Designing a minibinder for a DUF4258 protein

A histidine sits among arginines on one helix of this target, a DUF4258 domain-containing protein from Desulfonatronovibrionaceae. Beside it, strands offer nonpolar side chains and loops carry both charges. All structures and outcomes here are computed, with nothing measured at the bench.

The target sequence: MNTLVKMQEALEKRNIIWRRHVLSRMLERNISRDDVFNAIQDGEIIESYPEDKPYPSYLISGFSGNKRIHVVASWDDGAQAVYIITAYIPDEDHFQENGIARKARQ

The 94-residue starting binder: SELEQVKYIKKELDKLIDKYENGEISAIDFLDDLEALIYELEKEFPSPVIDRFISLLLDAVEDKSDSLKEEDVEIAIEEIRDYTDRELKRLENQ

The two are predicted to dock like this:
Amino acid sequence: MNTLVKMQEALEKRNIIWRRHVLSRMLERNISRDDVFNAIQDGEIIESYPEDKPYPSYLISGFSGNKRIHVVASWDDGAQAVYIITAYIPDEDHFQENGIARKARQ
Amino acid sequence: SELEQVKYIKKELDKLIDKYENGEISAIDFLDDLEALIYELEKEFPSPVIDRFISLLLDAVEDKSDSLKEEDVEIAIEEIRDYTDRELKRLENQ
Repeated sequence: MNTLVKMQEALEKRNIIWRRHVLSRMLERNISRDDVFNAIQDGEIIESYPEDKPYPSYLISGFSGNKRIHVVASWDDGAQAVYIITAYIPDEDHFQENGIARKARQ
Repeated sequence: SELEQVKYIKKELDKLIDKYENGEISAIDFLDDLEALIYELEKEFPSPVIDRFISLLLDAVEDKSDSLKEEDVEIAIEEIRDYTDRELKRLENQ
């Protein structure tokens, strides 16, 4: 069973952890908790950070309605829990066409 | 490049850490200045690499700031240094 499926199952069980600074940045970016939930449920992992601590992290790109959302989430395999590290809306002016890497600012 | 951006971030963090370790600022002033610095750096470098990196730095600081114990400040410093070194290594290997 791949890590994304495990994360999706954990979300269905509400085993997801939100940190205050993350929620504050989501509010500034007009991203709700439901947006993050939807993006992970129908998303795909587009980058992995296996050396992140305390747990490995993954960049997930998915949709909430017609909004593409990028979510970085870490996976605690022992607790079967998802930690949200950050979430943002990729901007075509600041990201390459595939939405994976940010363009340099002008 | 993101590698150069993380090197710059490390340099700025190290300057502030040195002030604290040399006794030039208090633990409370250090934590306040550190959070302010990290938020300023976030504004300068909006990219997926930097956004994740900054968020993990904030995790290290915010977990410690409520205690105001010097040992927790030292743990936060160790985590910040370890994380920046690992991110530099990751970017250098790309």

Target residues appear as a letter and number, like that histidine, H21, while binder residues go by position. The binder's third helix lies along the site, flanked by its second and fourth. Each variant is made from, and compared with, the best design so far, called the parent sequence.

What happens with Y to R at position 83, where a fourth-helix tyrosine grazes K53? The modelled interface improves greatly, and this becomes the parent sequence. The arginine only brushes K53 and P54, and position 86 loses a hydrogen bond to the E51 backbone, so the contacts do not explain the gain.

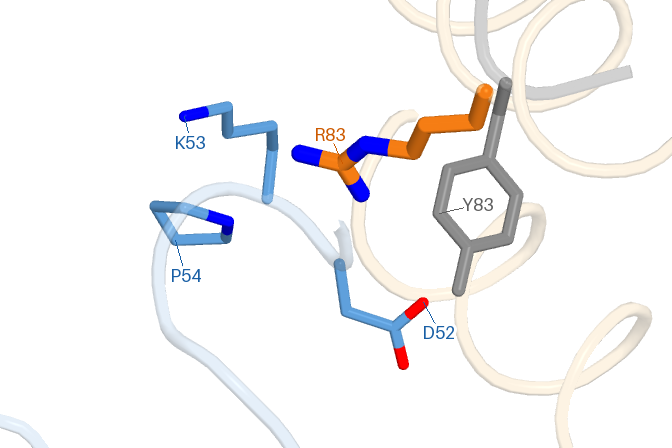
Y to R at position 83 near D52, K53 and P54, with the old side chain gray, the new one orange and target residues blue. The close-ups each come from a single predicted structure, whose polar contacts are dashed; a bond that most other predictions lack is treated as absent in the text.

How about E to K at position 62 with Q to N at position 94? The third-helix glutamate rests against R20 and H21, hydrogen bonds to their backbones and pairs with R20's charge; the terminal glutamine hydrogen bonds to R105. This variant is expected to be a much weaker binder. Lysine keeps only the contact with H21, and asparagine loses R105. The charge reversal is a likely cause, since lysine cannot accept hydrogen bonds and would repel arginine, but it is not isolated.

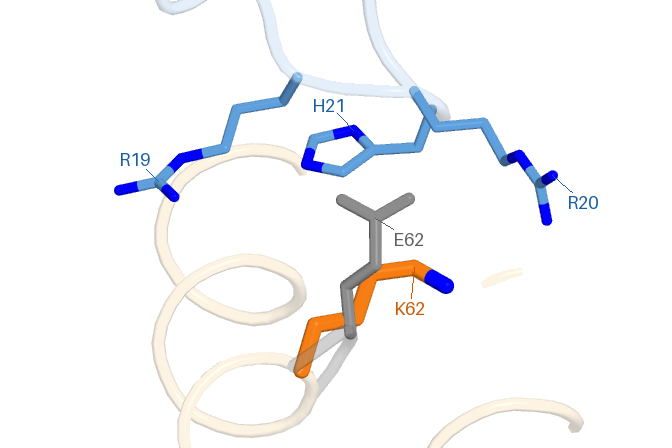
E to K at position 62, beside R19, R20 and H21.

Does V to E at position 49 matter, given that this valine, early in the third helix, leans on H94? The mutation is predicted to be harmless but no help, and is not kept. Glutamate forms a salt bridge with R102 instead, perhaps trading one modest contact for another.

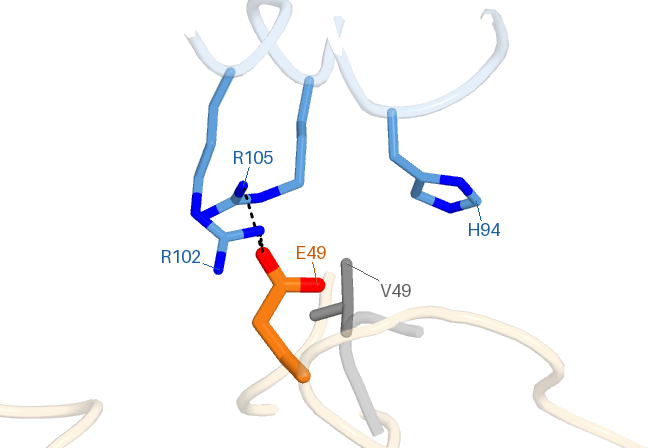
V to E at position 49, with H94, R102 and R105.

What comes of combining E to Y at position 2, L to Y at 58, D to E at 59 and R to H at 90? In the parent sequence, position 2 skims R105, 58 lies against H21, 59 bonds with R19 and H21, and 90 rests on Y49. The modelled interface deteriorates sharply. Tyrosine at 58 adds a hydrogen bond to R25, but the longer acid at 59 loses its bonds, positions 2 and 90 disengage, and 62 loses its salt bridge to R20. The blame cannot be assigned to one mutation.

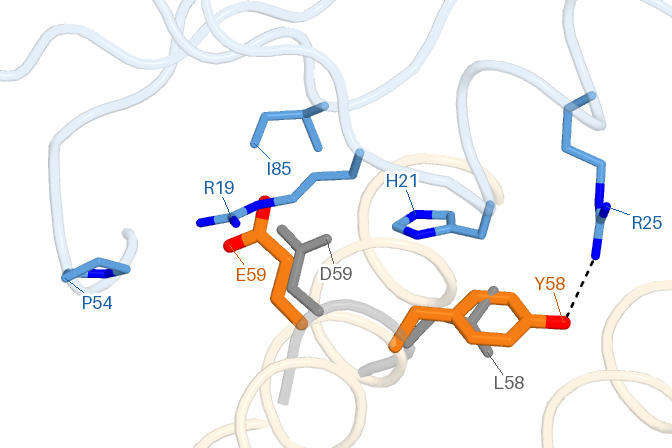
D to E at position 59 and L to Y at 58, among R19, H21, R25, P54 and I85.

Next, what about S to H at position 55 with L to M at 56? Both sit mid-helix against I85, and the serine hydrogen bonds to its backbone. The pair is predicted to impair binding. Histidine bonds to H21 instead and touches R25, I85 and T86, while methionine reaches D52 as well as I85. Despite these additions, the backbone bond and position 59's bond to H21 disappear, suggesting that the ring fits less well than serine.

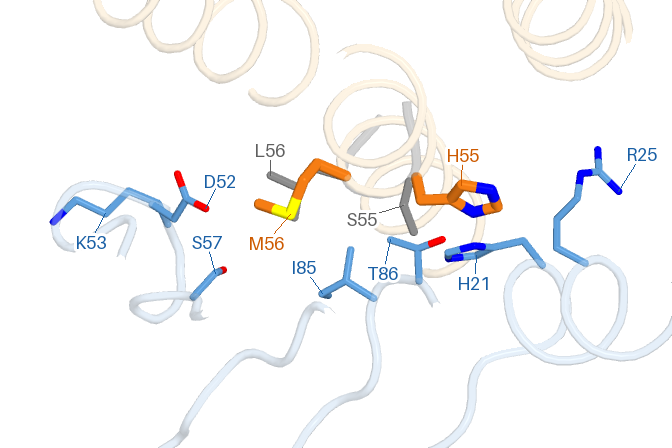
S to H at position 55 and L to M at 56, surrounded by H21, R25, D52, K53, S57, I85 and T86.

How does the design respond to V to F at position 49 and R to W at 86? The valine touches H94, and the fourth-helix arginine lies against the similarly charged K53. This variant is expected to be a stronger binder and becomes the parent sequence. Phenylalanine spreads across H94, F95 and R102, tryptophan settles on E51, and position 2 gains a salt bridge to R102. Broader packing, relief of repulsion or both may contribute.

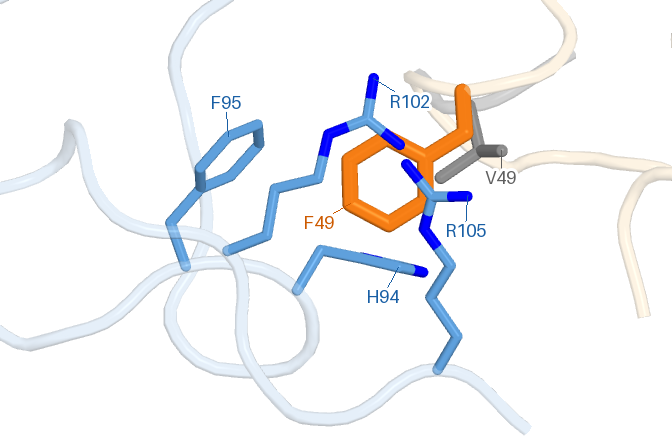
V to F at position 49, near H94, F95, R102 and R105.

And I to A at position 54 with W to I at 86? The isoleucine has no lasting target contact, while the tryptophan rests on E51. Together these are predicted to be harmful. The new isoleucine touches E51 and K53, and alanine grazes R25, but position 49 slips off H94 and F95 and position 2 loses R102. Trimming position 54 may remove support within the binder.

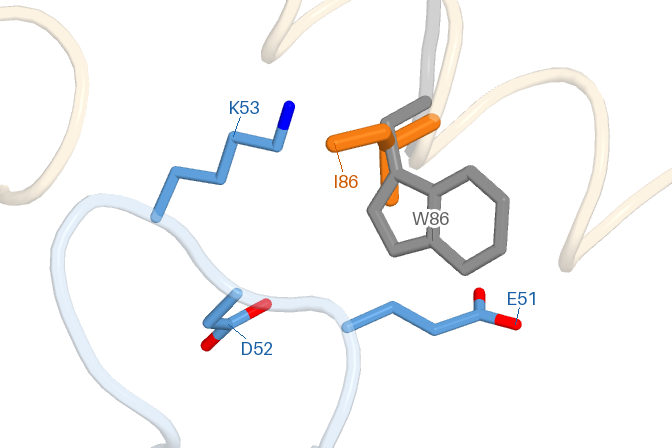
W to I at position 86, beside E51, D52 and K53.

What does D to L at position 51 do? This third-helix aspartate forms a salt bridge with R29 and a hydrogen bond with T86. Alone, the mutation is predicted to impair binding severely. Leucine is similar in size but can make neither bond, and merely brushes R29, T86 and Y88. The site apparently needs the carboxylate's chemistry.

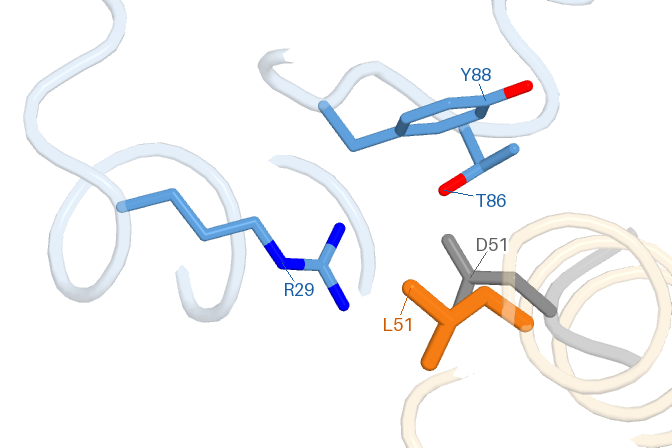
D to L at position 51, facing R29, T86 and Y88.

Where do E to L at position 2, F to E at 49, D to G at 59 and W to I at 86 lead? The old residues respectively pair with R102, cover H94, F95 and R102, bond with R19 and H21, and rest on E51. The modelled interface improves, and all four enter the parent sequence. Position 49 takes over the R102 salt bridge, isoleucine touches E51 and K53, and the leucine and glycine make only glancing contacts. Position 42 now hydrogen bonds to H21, and 83 settles against K53. Neighbors may be compensating for the lost bonds, though no single mutation can be credited.

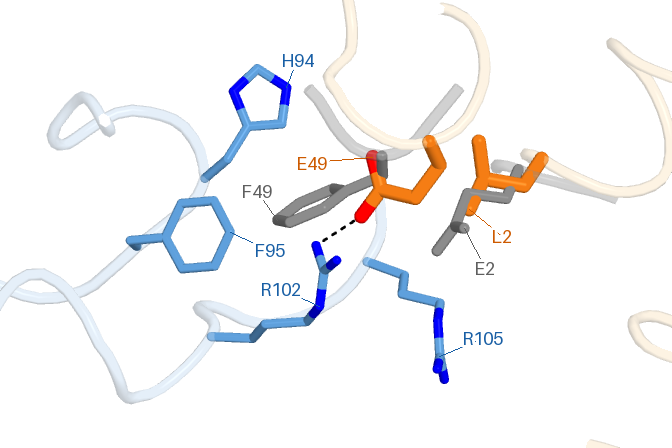
F to E at position 49 and E to L at 2, with H94, F95, R102 and R105.

What follows from L to F at position 2 and L to E at 56? The first leucine skims R105; the second lies against D52 and I85. The result is expected to be a far weaker binder. Phenylalanine makes no lasting contact. Glutamate keeps I85 and hydrogen bonds to S57, but brings negative charge close to D52, which plausibly costs more than the bond returns.

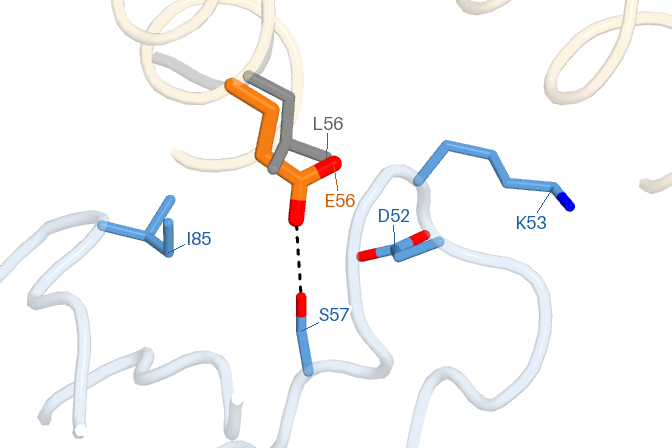
L to E at position 56, near D52, K53, S57 and I85.

How does a variant fare with E to D at position 35, R to Y at 52, I to T at 86 and Q to E at 94? Position 35 grazes R20, 52 lies across Y49 and V72 while pairing with D52, 86 touches E51 and K53, and 94 bonds to R105. The set is predicted to be very harmful, and yields no reliable binding arrangement. Losing the arginine's charge is one possible cause, but the new contacts cannot be read.

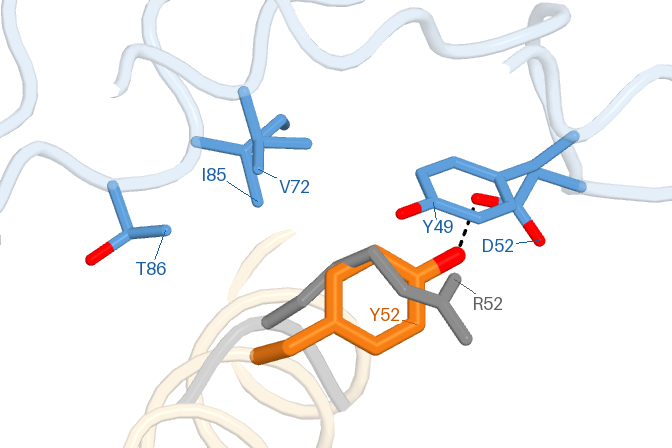
R to Y at position 52, with Y49, D52, V72, I85 and T86.

What about P to T at position 48, S to M at 55, E to Q at 62 and R to V at 83? The proline rests on Y88 and H94, the serine bonds to the I85 backbone, the glutamate to the R20 and H21 backbones, and the arginine touches K53. The modelled interface deteriorates badly, leaving the binder's placement uncertain. With changes spread across the site, the cause remains open.

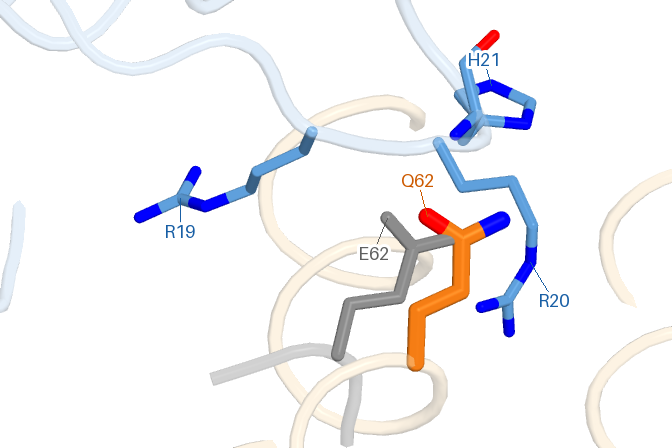
E to Q at position 62 near R19, R20 and H21, with the variant laid onto the earlier design's pose.

Does S to D at position 47, a loop residue touching H94, make a difference? Predicted binding is essentially unchanged, and the parent sequence stays. Aspartate keeps the H94 contact without adding a salt bridge, which may explain the indifference.

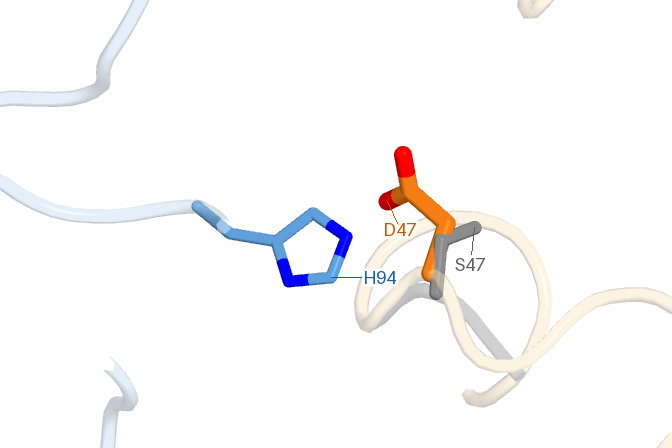
S to D at position 47, next to H94.

What is the effect of L to P at position 2 with E to V at 49? The leucine brushes R105, and the glutamate pairs with R102. A weaker binder is expected. Proline makes no lasting contact, and valine only skims H94 and R102. The lost salt bridge may matter now that position 2 supplies none, although valine and glutamate were interchangeable earlier and the proline could also contribute.

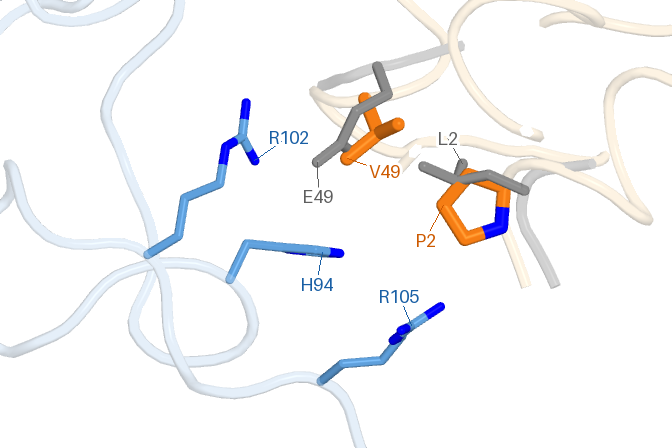
E to V at position 49 and L to P at 2, near H94, R102 and R105.

How about L to Y at position 2 and E to Q at 42? The leucine grazes R105, while the second-helix glutamate bonds to H21 and pairs with R25. These mutations are predicted to impair binding. Tyrosine finds no partner, and glutamine touches R25 with neither bond retained. This suggests the charge at 42 is useful, though it is not tested alone.

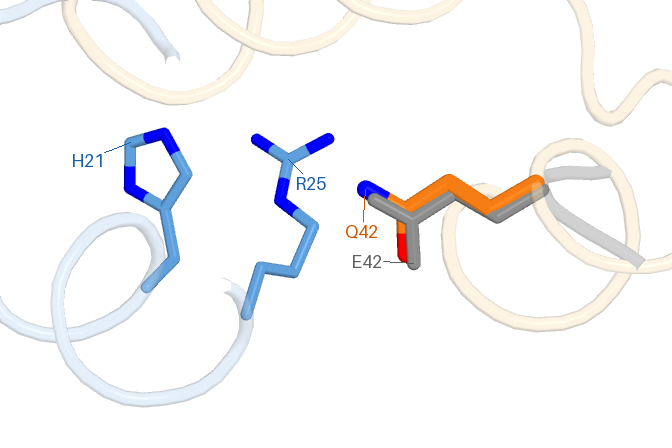
E to Q at position 42, beside H21 and R25.

What happens with I to F at position 38, S to V at 47, I to F at 86 and Q to E at 94? The old residues respectively skim H21, touch H94, rest on E51 and K53, and bond to R105. The modelled interface deteriorates. Valine keeps H94 and glutamate gains a salt bridge to R105, but 38 disengages and 86 retains only E51. Position 42 also loses its H21 bond and 90 leaves Y49, so scattered losses may outweigh the new pairing.

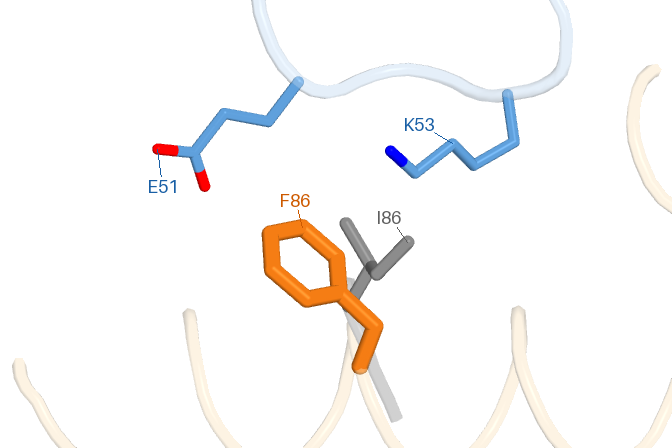
I to F at position 86, with E51 and K53.

What does P to H at position 48 change? This proline starts the third helix, against Y88 and H94. The mutation is predicted to be harmful. Histidine keeps only Y88, and farther along the helix, position 62 loses its bonds to the R20 and H21 backbones. Proline's compact, rigid ring may help seat the whole helix.

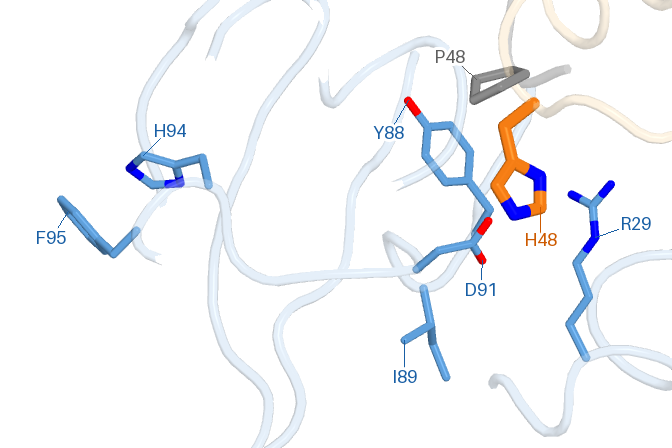
P to H at position 48, among R29, Y88, I89, D91, H94 and F95.

And K to E at position 11 with A to I at 60, on the first and third helices, neither in lasting contact with the target? This variant is expected to be a much weaker binder. The replacements make no lasting contacts either, and position 56 leaves D52. That hardly explains the drop; disturbed packing within the binder is one possibility.

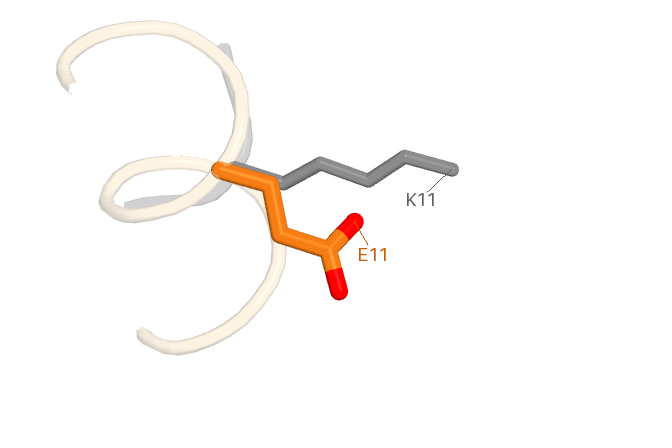
K to E at position 11, with no target residue close enough to draw.

What comes of E to A at position 49 and E to K at 62? One glutamate pairs with R102, and the other bonds to the R20 and H21 backbones. The pair is predicted to impair binding heavily. Alanine makes no lasting contact, lysine only grazes H21, and positions 48 and 56 lose H94 and I85. Removing acids at both ends of the helix probably loosens its hold on this arginine-rich surface.

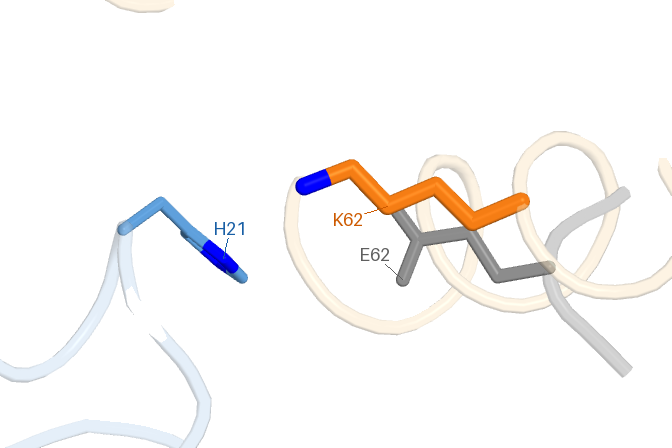
E to K at position 62 near H21, with the old binder laid onto the new pose.

The best design overall carries E to L at position 2, V to E at 49, D to G at 59, Y to R at 83 and R to I at 86. It is expected to be a much stronger binder than the start, and its interface is modelled with confidence.

Its sequence: SLLEQVKYIKKELDKLIDKYENGEISAIDFLDDLEALIYELEKEFPSPEIDRFISLLLGAVEDKSDSLKEEDVEIAIEEIRDRTDIELKRLENQ

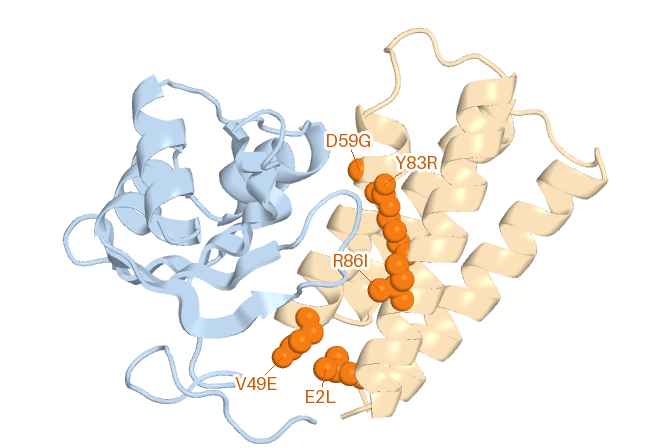
The final complex, with the target pale blue, the binder pale orange and side chains that differ from the start as orange spheres.

The predictions favor a binder that meets this target's positive patches with acids. The clearest case is aspartate at position 51, serving R29 and T86. Glutamates at 42, facing H21 and R25, and at 62, facing the R20 and H21 backbones, are supported by combined mutations only. Aspartate at 63 pairs with R19 but is never varied. Position 49 is more adaptable, with glutamate and phenylalanine each appearing in a design with better predicted binding.

Single mutations also favor proline at 48, against Y88 and H94, and arginine over tyrosine at 83, near K53. Less directly, the models favor arginine at 52 for D52, a small hydrogen-bonding serine at 55 and leucine at 56 against I85, and an uncharged, nonpolar residue at 86. They argue against lysine at 62, an acid at 56, larger side chains at 55, and assuming that positions away from the interface are free to change.